Mutating a minibinder against an S1 motif protein

The target is an S1 motif domain-containing protein from Strongyloididae.

Target sequence: MSSEKKKSDVNIKAMTIRELKQIRNCQKYSGIVIKKMDKHLTFRWSCLEMLDKFVGRYKNSLLGKWMTSLNGIVLGCVKTVIKNDCLIIEDQNCLHTDVSFYFIIFSPKINRSYQCTVTKVEKKYVLGKLFDIIPCMIKQVPEDVSIGSEVTFKFVRAEFKGKLAMLSGTFDGFVEAS

Starting binder: SELTEEDLKLPFSQQVIRVFQRKIKRMIEEGGISERRRKMLIALLRVLRNVANPENKIVADELIAKLKQ

Here is the predicted structure of the unmutated complex.
Amino acid sequence: MSSEKKKSDVNIKAMTIRELKQIRNCQKYSGIVIKKMDKHLTFRWSCLEMLDKFVGRYKNSLLGKWMTSLNGIVLGCVKTVIKNDCLIIEDQNCLHTDVSFYFIIFSPKINRSYQCTVTKVEKKYVLGKLFDIIPCMIKQVPEDVSIGSEVTFKFVRAEFKGKLAMLSGTFDGFVEAS
Amino acid sequence: SELTEEDLKLPFSQQVIRVFQRKIKRMIEEGGISERRRKMLIALLRVLRNVANPENKIVADELIAKLKQ
């Protein structure tokens, strides 16, 4: 129970943006898309030197989480771009700026097949990881599926525990024939 | 005041600094800056300068000098 959560938290590892873009380019139905999210930031002048750290921590905190506004799971951030519309507030020593985050996300579609790596085998299902971070539960698996198998599953639904999503689906084949 | 493709490769903090410095430059060019606002802009530029990369430091110094004339 708590050890699984601690293990997941400790071992969370995201693929690089380059790797994700390569998968998007090489797989016809990867589910990977880039979407813009606009945000208004307000910060005191004294906080500028911490801004890059704050923004970096914010981006990392979204990793692996479902964002309803984006209709998908955040895999990373391609770029962070300031919009040219900003405001100086003299009375508060604050700067206001509008920012565009370009997130690379996984946006699954029902009945589409996706690839994952099996991480645990149970009696009636297996658990896996998609893009190294997204947990998957796959039912109707053949008996010869083992930990480390590369499989394809047909997506049925996402199930949520707080902000975290688990994909559910049915076995659809092996990725490698050999 | 648009950032170039090269500007967008800078760390986010430097993008922020550059946009605000361009805004301040336009305020100086338009004129009519009150003494209260002049002092505030100099203070802001000093804060921006402390965090700025070398190129942005040069711009901050130029703007401060123009505001003090």

All structures and binding outcomes here are computational estimates, and none has been measured.

Problem. The starting binder is the first template. Which better describes the variant with isoleucine in place of its Glu2: a stronger predicted binder than the template, or a weaker one?

Solution. Neither; predicted binding is about equivalent, and the template stays. Both side chains at this loop position only graze target Asn84.

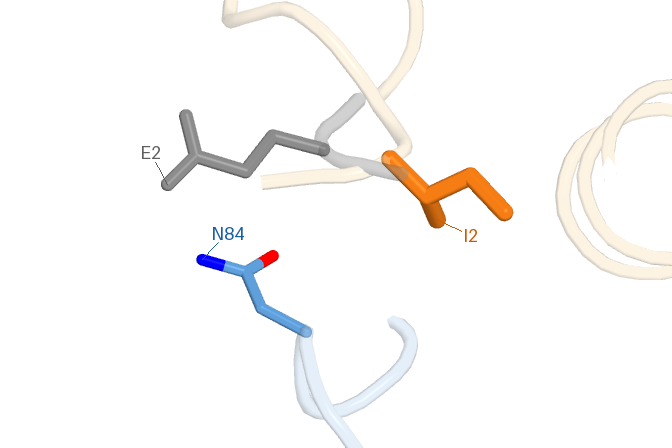
Isoleucine (new, orange) in place of Glu2 (old, gray), beside target Asn84 (blue). These views use one predicted model apiece and draw its polar contacts as dashes; some don't hold up in repeat predictions, and the text doesn't count them.

Problem. Could you tell me whether asparagine in place of Ser1, threonine in place of Ser13 and lysine in place of Val19 improve the binder's affinity?

Solution. No, predicted affinity is about steady, and the template stays. In the binder's second helix, Thr13 adds a hydrogen bond to target Asp52's backbone and Lys19 bonds to target Asn84. Binder Gln15 loses its bonds to the target backbone, perhaps offsetting those gains.

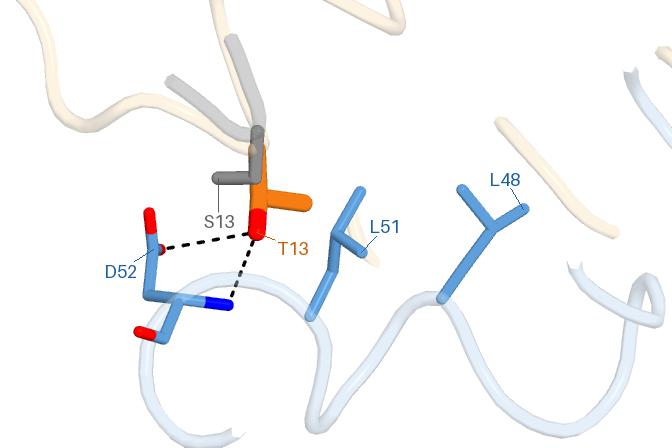
Threonine in place of Ser13, with target Leu48, Leu51 and Asp52.

Problem. What consequence do arginine in place of Ser13, glycine in place of Phe20 and isoleucine in place of Ala43 have for the binder?

Solution. Predicted binding becomes weaker. Glycine gives up the ring's packing against target Cys86, Ile88 and Leu95, and arginine loses serine's side-chain bond to target Asp52. Either loss could contribute.

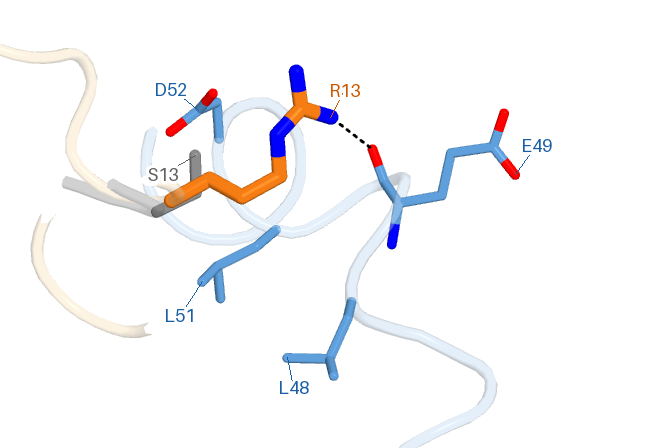
Arginine in place of Ser13, with target Glu49, Leu51 and Asp52.

Problem. Suppose the binder has histidine in place of Phe20. Does it become a poorer binder?

Solution. No, a better one by prediction, and it becomes the template. Histidine still rests against target Cys86 and Leu95 and adds a hydrogen bond to target Thr97. This site appears to suit a ring that also offers a polar atom.

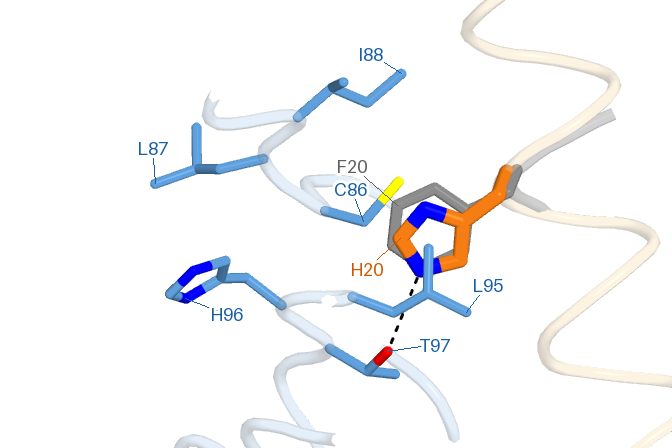
Histidine in place of Phe20, with target Cys86, Leu95 and Thr97.

Problem. With serine in place of Gln15, proline in place of Leu41 and lysine in place of Leu48, is the binder stronger or weaker than the template?

Solution. Far weaker by prediction, with no reliable bound arrangement to inspect. Binder Leu41 lies against target Ile88 in the template, and proline there may distort the third helix, though this round cannot separate the mutations.

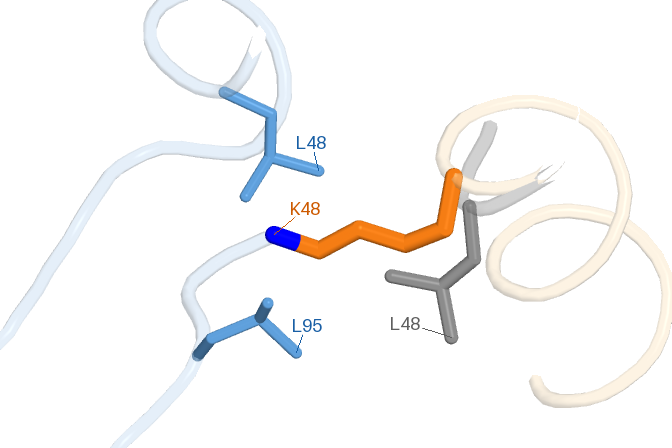
Lysine in place of binder Leu48, overlaid on the template's pose, with target Leu48 and Leu95.

Problem. Please say whether tryptophan in place of Phe12, leucine in place of Ala43 and valine in place of Leu44 improve the binder's affinity.

Solution. No, predicted affinity drops sharply. Tryptophan keeps phenylalanine's hydrophobic neighbours but may crowd them. Positions 43 and 44 still touch target Trp45, while the shorter valine no longer reaches target Leu95.

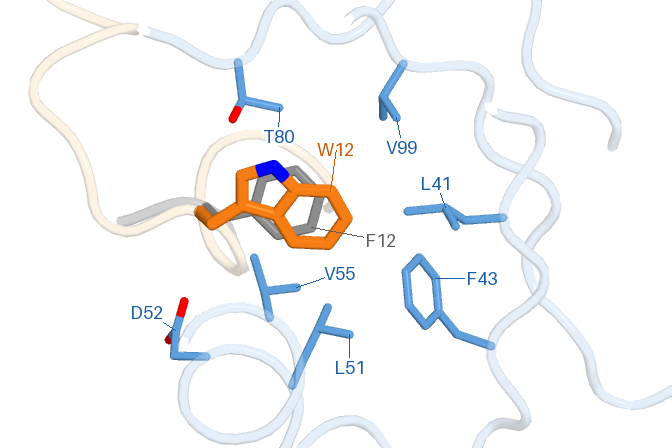
Tryptophan in place of Phe12, with target Phe43, Leu51, Val55 and Val99.

Problem. What follows from giving the binder aspartate in place of Glu2, arginine in place of Ala43 and isoleucine in place of Leu44?

Solution. Modelled binding weakens. Positions 2 and 43 keep their partners, but position 44 again loses target Leu95, and binder Met40 loses target Ile88. Leucine's shape may fit better than a side chain branched near the backbone.

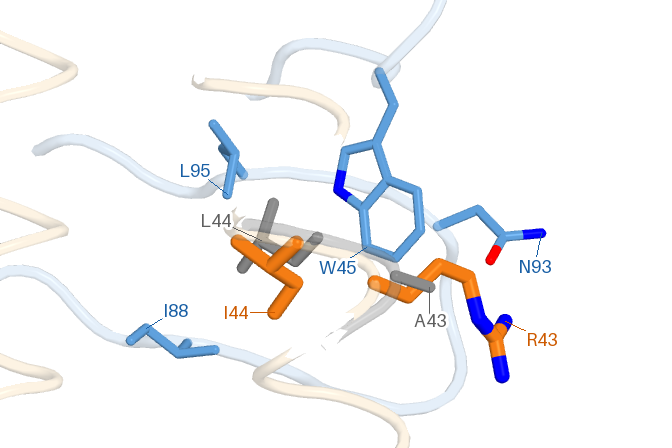
Isoleucine in place of Leu44 and arginine in place of Ala43, with target Trp45 and Leu95.

Problem. Suppose the binder carries glutamate in place of Leu3, threonine in place of Ser13 and arginine in place of Gln15. Does it bind more poorly?

Solution. No, it is predicted to bind better, and all three mutations enter the template. Glu3, Thr13 and Arg15 gain hydrogen bonds to the backbone of target Ile82, Leu48 and Thr80, respectively. Pairing exposed backbone groups plausibly helps, though no mutation earns sole credit.

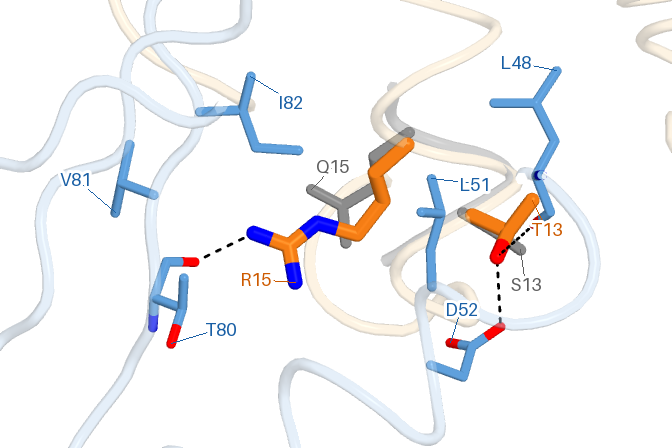
Threonine in place of Ser13 and arginine in place of Gln15, with target Leu48, Asp52 and Thr80.

Problem. Which better describes the binder with asparagine in place of Val16: stronger than the template, or weaker?

Solution. Far weaker by prediction, and it cannot be placed with confidence. Valine sits against target Leu51, a greasy surface that probably offers an amide little reward for shedding water.

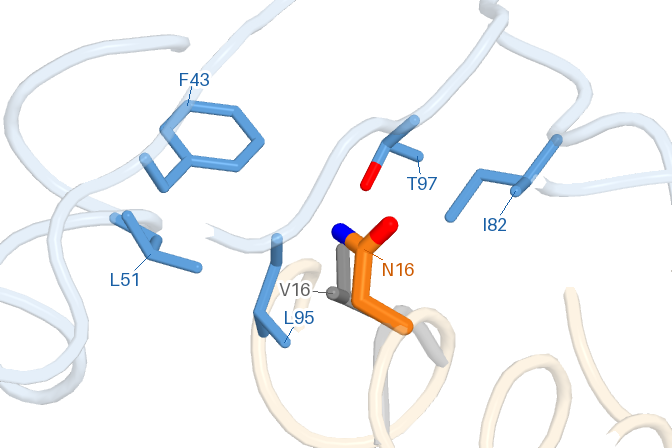
Asparagine in place of Val16, overlaid on the template's pose, with target Phe43, Leu51 and Ile82.

Problem. Could you tell me whether glycine in place of Val16 improves the binder's affinity?

Solution. No, predicted affinity falls steeply, and the bound geometry is uncertain. Glycine has no side chain to meet target Leu51 and may also loosen the second helix.

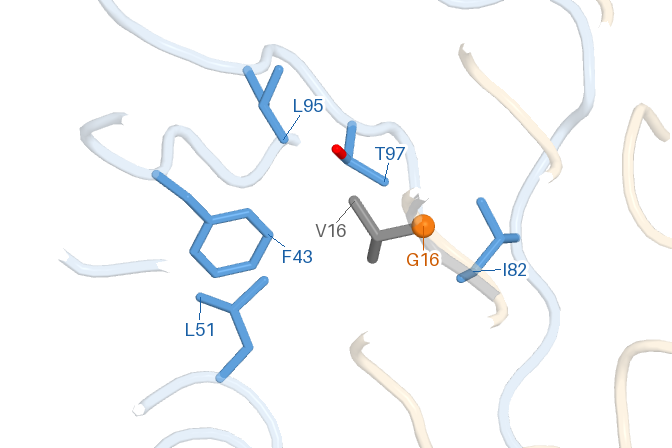
Glycine in place of Val16, overlaid on the template's pose, with target Phe43, Leu51 and Ile82.

Problem. What consequence do leucine in place of Glu3, histidine in place of Phe12 and glutamate in place of His20 have for the binder?

Solution. Computed binding becomes much weaker, and no dependable complex emerges. Leucine cannot make glutamate's side-chain hydrogen bonds, histidine brings polarity to Phe12's hydrophobic pocket, and glutamate would put charge beside target Leu95. Any of these might hurt.

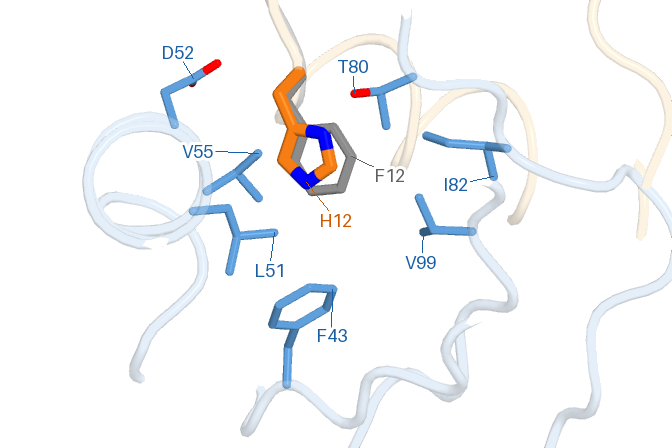
Histidine in place of Phe12, overlaid on the template's pose, with target Phe43, Leu51 and Val55.

Problem. Suppose the binder has lysine in place of Arg36, glutamine in place of Ala43 and tyrosine in place of Arg46. Is it a poorer binder?

Solution. No, a better one by prediction, and it becomes the template. Lysine keeps the salt bridge to target Asp91 but loses that to target Glu90, glutamine stays against target Trp45, and position 46 still lacks a lasting partner. These contacts do not explain the gain, although a new salt bridge from binder Arg26 to target Asp85 may contribute.

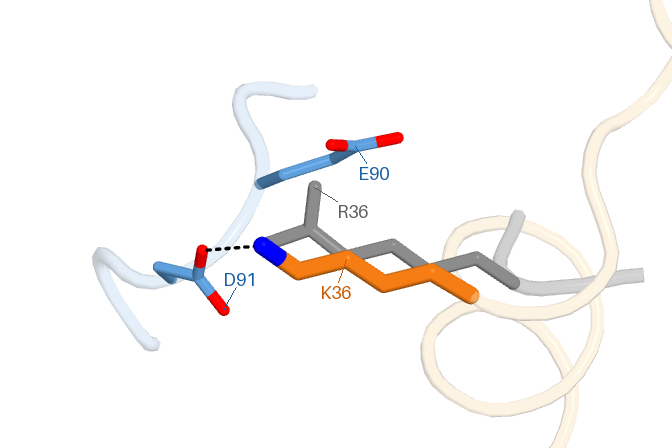
Lysine in place of Arg36, with target Glu90 and Asp91.

Problem. Is the binder with isoleucine in place of Val16 stronger or weaker than the template?

Solution. Weaker, by prediction. Isoleucine reaches beyond target Leu51 to target Phe43, Ile82 and Thr97, but binder Phe12 loses target Phe43, and binder His20 loses the bond it makes in this template to target His96's backbone. The extra bulk seems to displace useful neighbours.

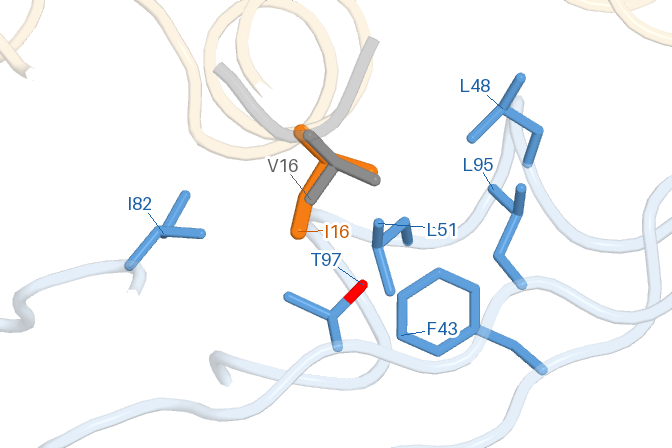
Isoleucine in place of Val16, with target Phe43, Leu51, Ile82 and Thr97.

Problem. Please say whether leucine in place of Phe12, arginine in place of His20 and glutamate in place of Arg22 improve the binder's affinity.

Solution. No, predicted affinity drops. Arginine adds contacts with target Leu87 and Ile88, but leucine misses target Phe43 and Val99, possibly underfilling the pocket. Position 22 gives up a faint contact, and binder Lys23 loses its salt bridge to target Asp85.

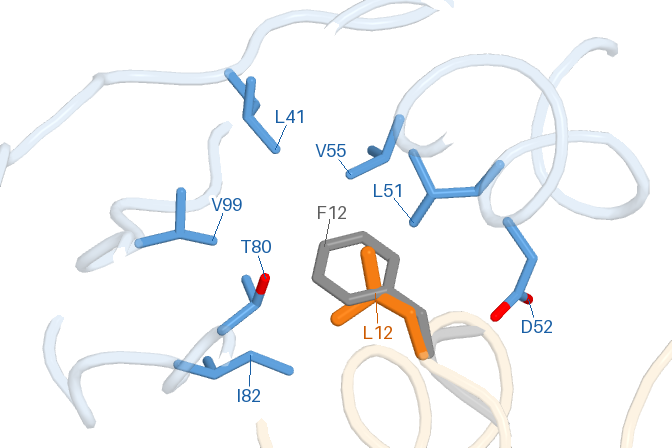
Leucine in place of Phe12, with target Leu51, Val55, Ile82 and Val99.

Problem. What consequence does valine in place of Met27 have for the binder?

Solution. Essentially none for predicted binding, and the template stays. Methionine only brushes target Ile88, so losing that touch probably costs little.

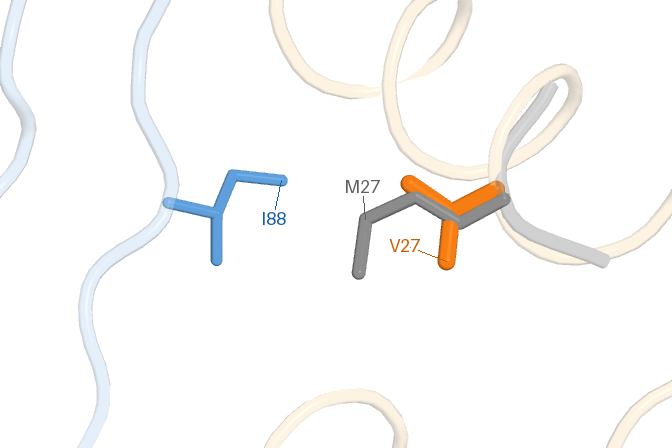
Valine in place of Met27, with target Ile88.

Problem. Suppose the binder has phenylalanine in place of both Glu3 and Met40, and isoleucine in place of Leu41. Is it a poorer binder?

Solution. Yes, a poorer one by prediction. Both rings touch more of the target, but position 3 loses its hydrogen bond to target Ile82, position 41 leaves target Ile88, and binder Thr13 lets go of target Leu48. The added packing apparently fails to compensate.

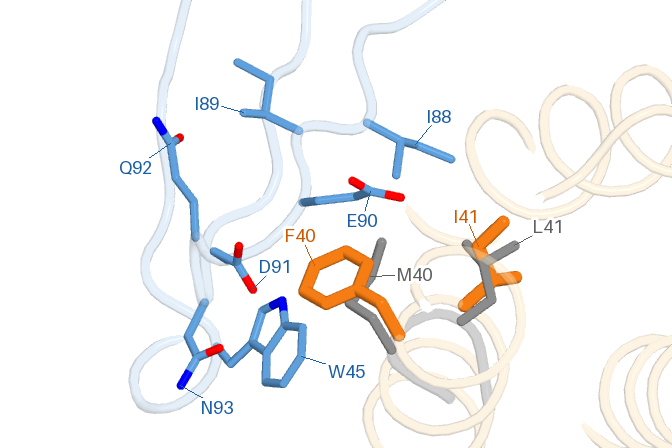
Phenylalanine in place of Met40 and isoleucine in place of Leu41, with target Trp45, Ile88 and Glu90.

The best design comes from the twelfth round and is predicted to bind far better than the start. It carries Glu3, Thr13, Arg15, His20, Lys36, Gln43 and Tyr46.

Final binder: SEETEEDLKLPFTQRVIRVHQRKIKRMIEEGGISEKRRKMLIQLLYVLRNVANPENKIVADELIAKLKQ

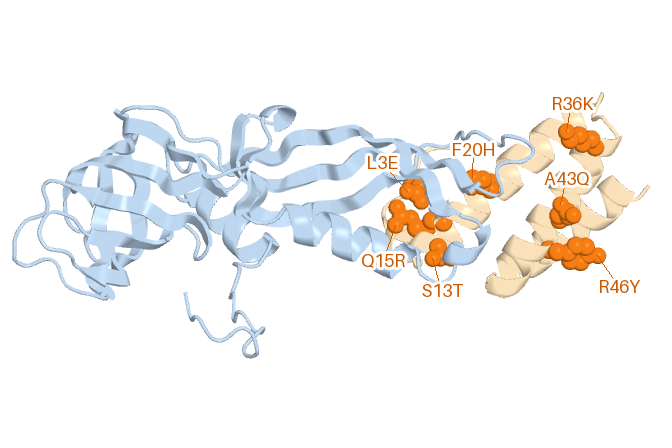
The final complex, with the target pale blue, the binder pale orange and the mutated side chains as orange spheres.

The predictions favor a closely fitted core on the binder's second helix: phenylalanine at 12 among target Phe43, Leu51, Val55, Ile82 and Val99, a small hydrophobic valine at 16, and histidine at 20 to combine packing with a hydrogen bond. Of these, positions 16 and 20 have the support of single mutations.

Around that core, on evidence from combined mutations, they favor side chains at 3, 13 and 15 that hydrogen-bond to the target backbone. The best design also covers target Ile88 and Trp45 with hydrophobic residues at 40, 41, 44 and 47, and meets target Asp85, Glu90 and Asp91 with positive charges at 23, 26, 36 and 37. The predictions disfavor glycine, asparagine or even the slightly larger isoleucine at 16 and, less certainly, replacing binder Phe12, Leu41 or Leu44. Extra contact alone does not ensure stronger predicted binding.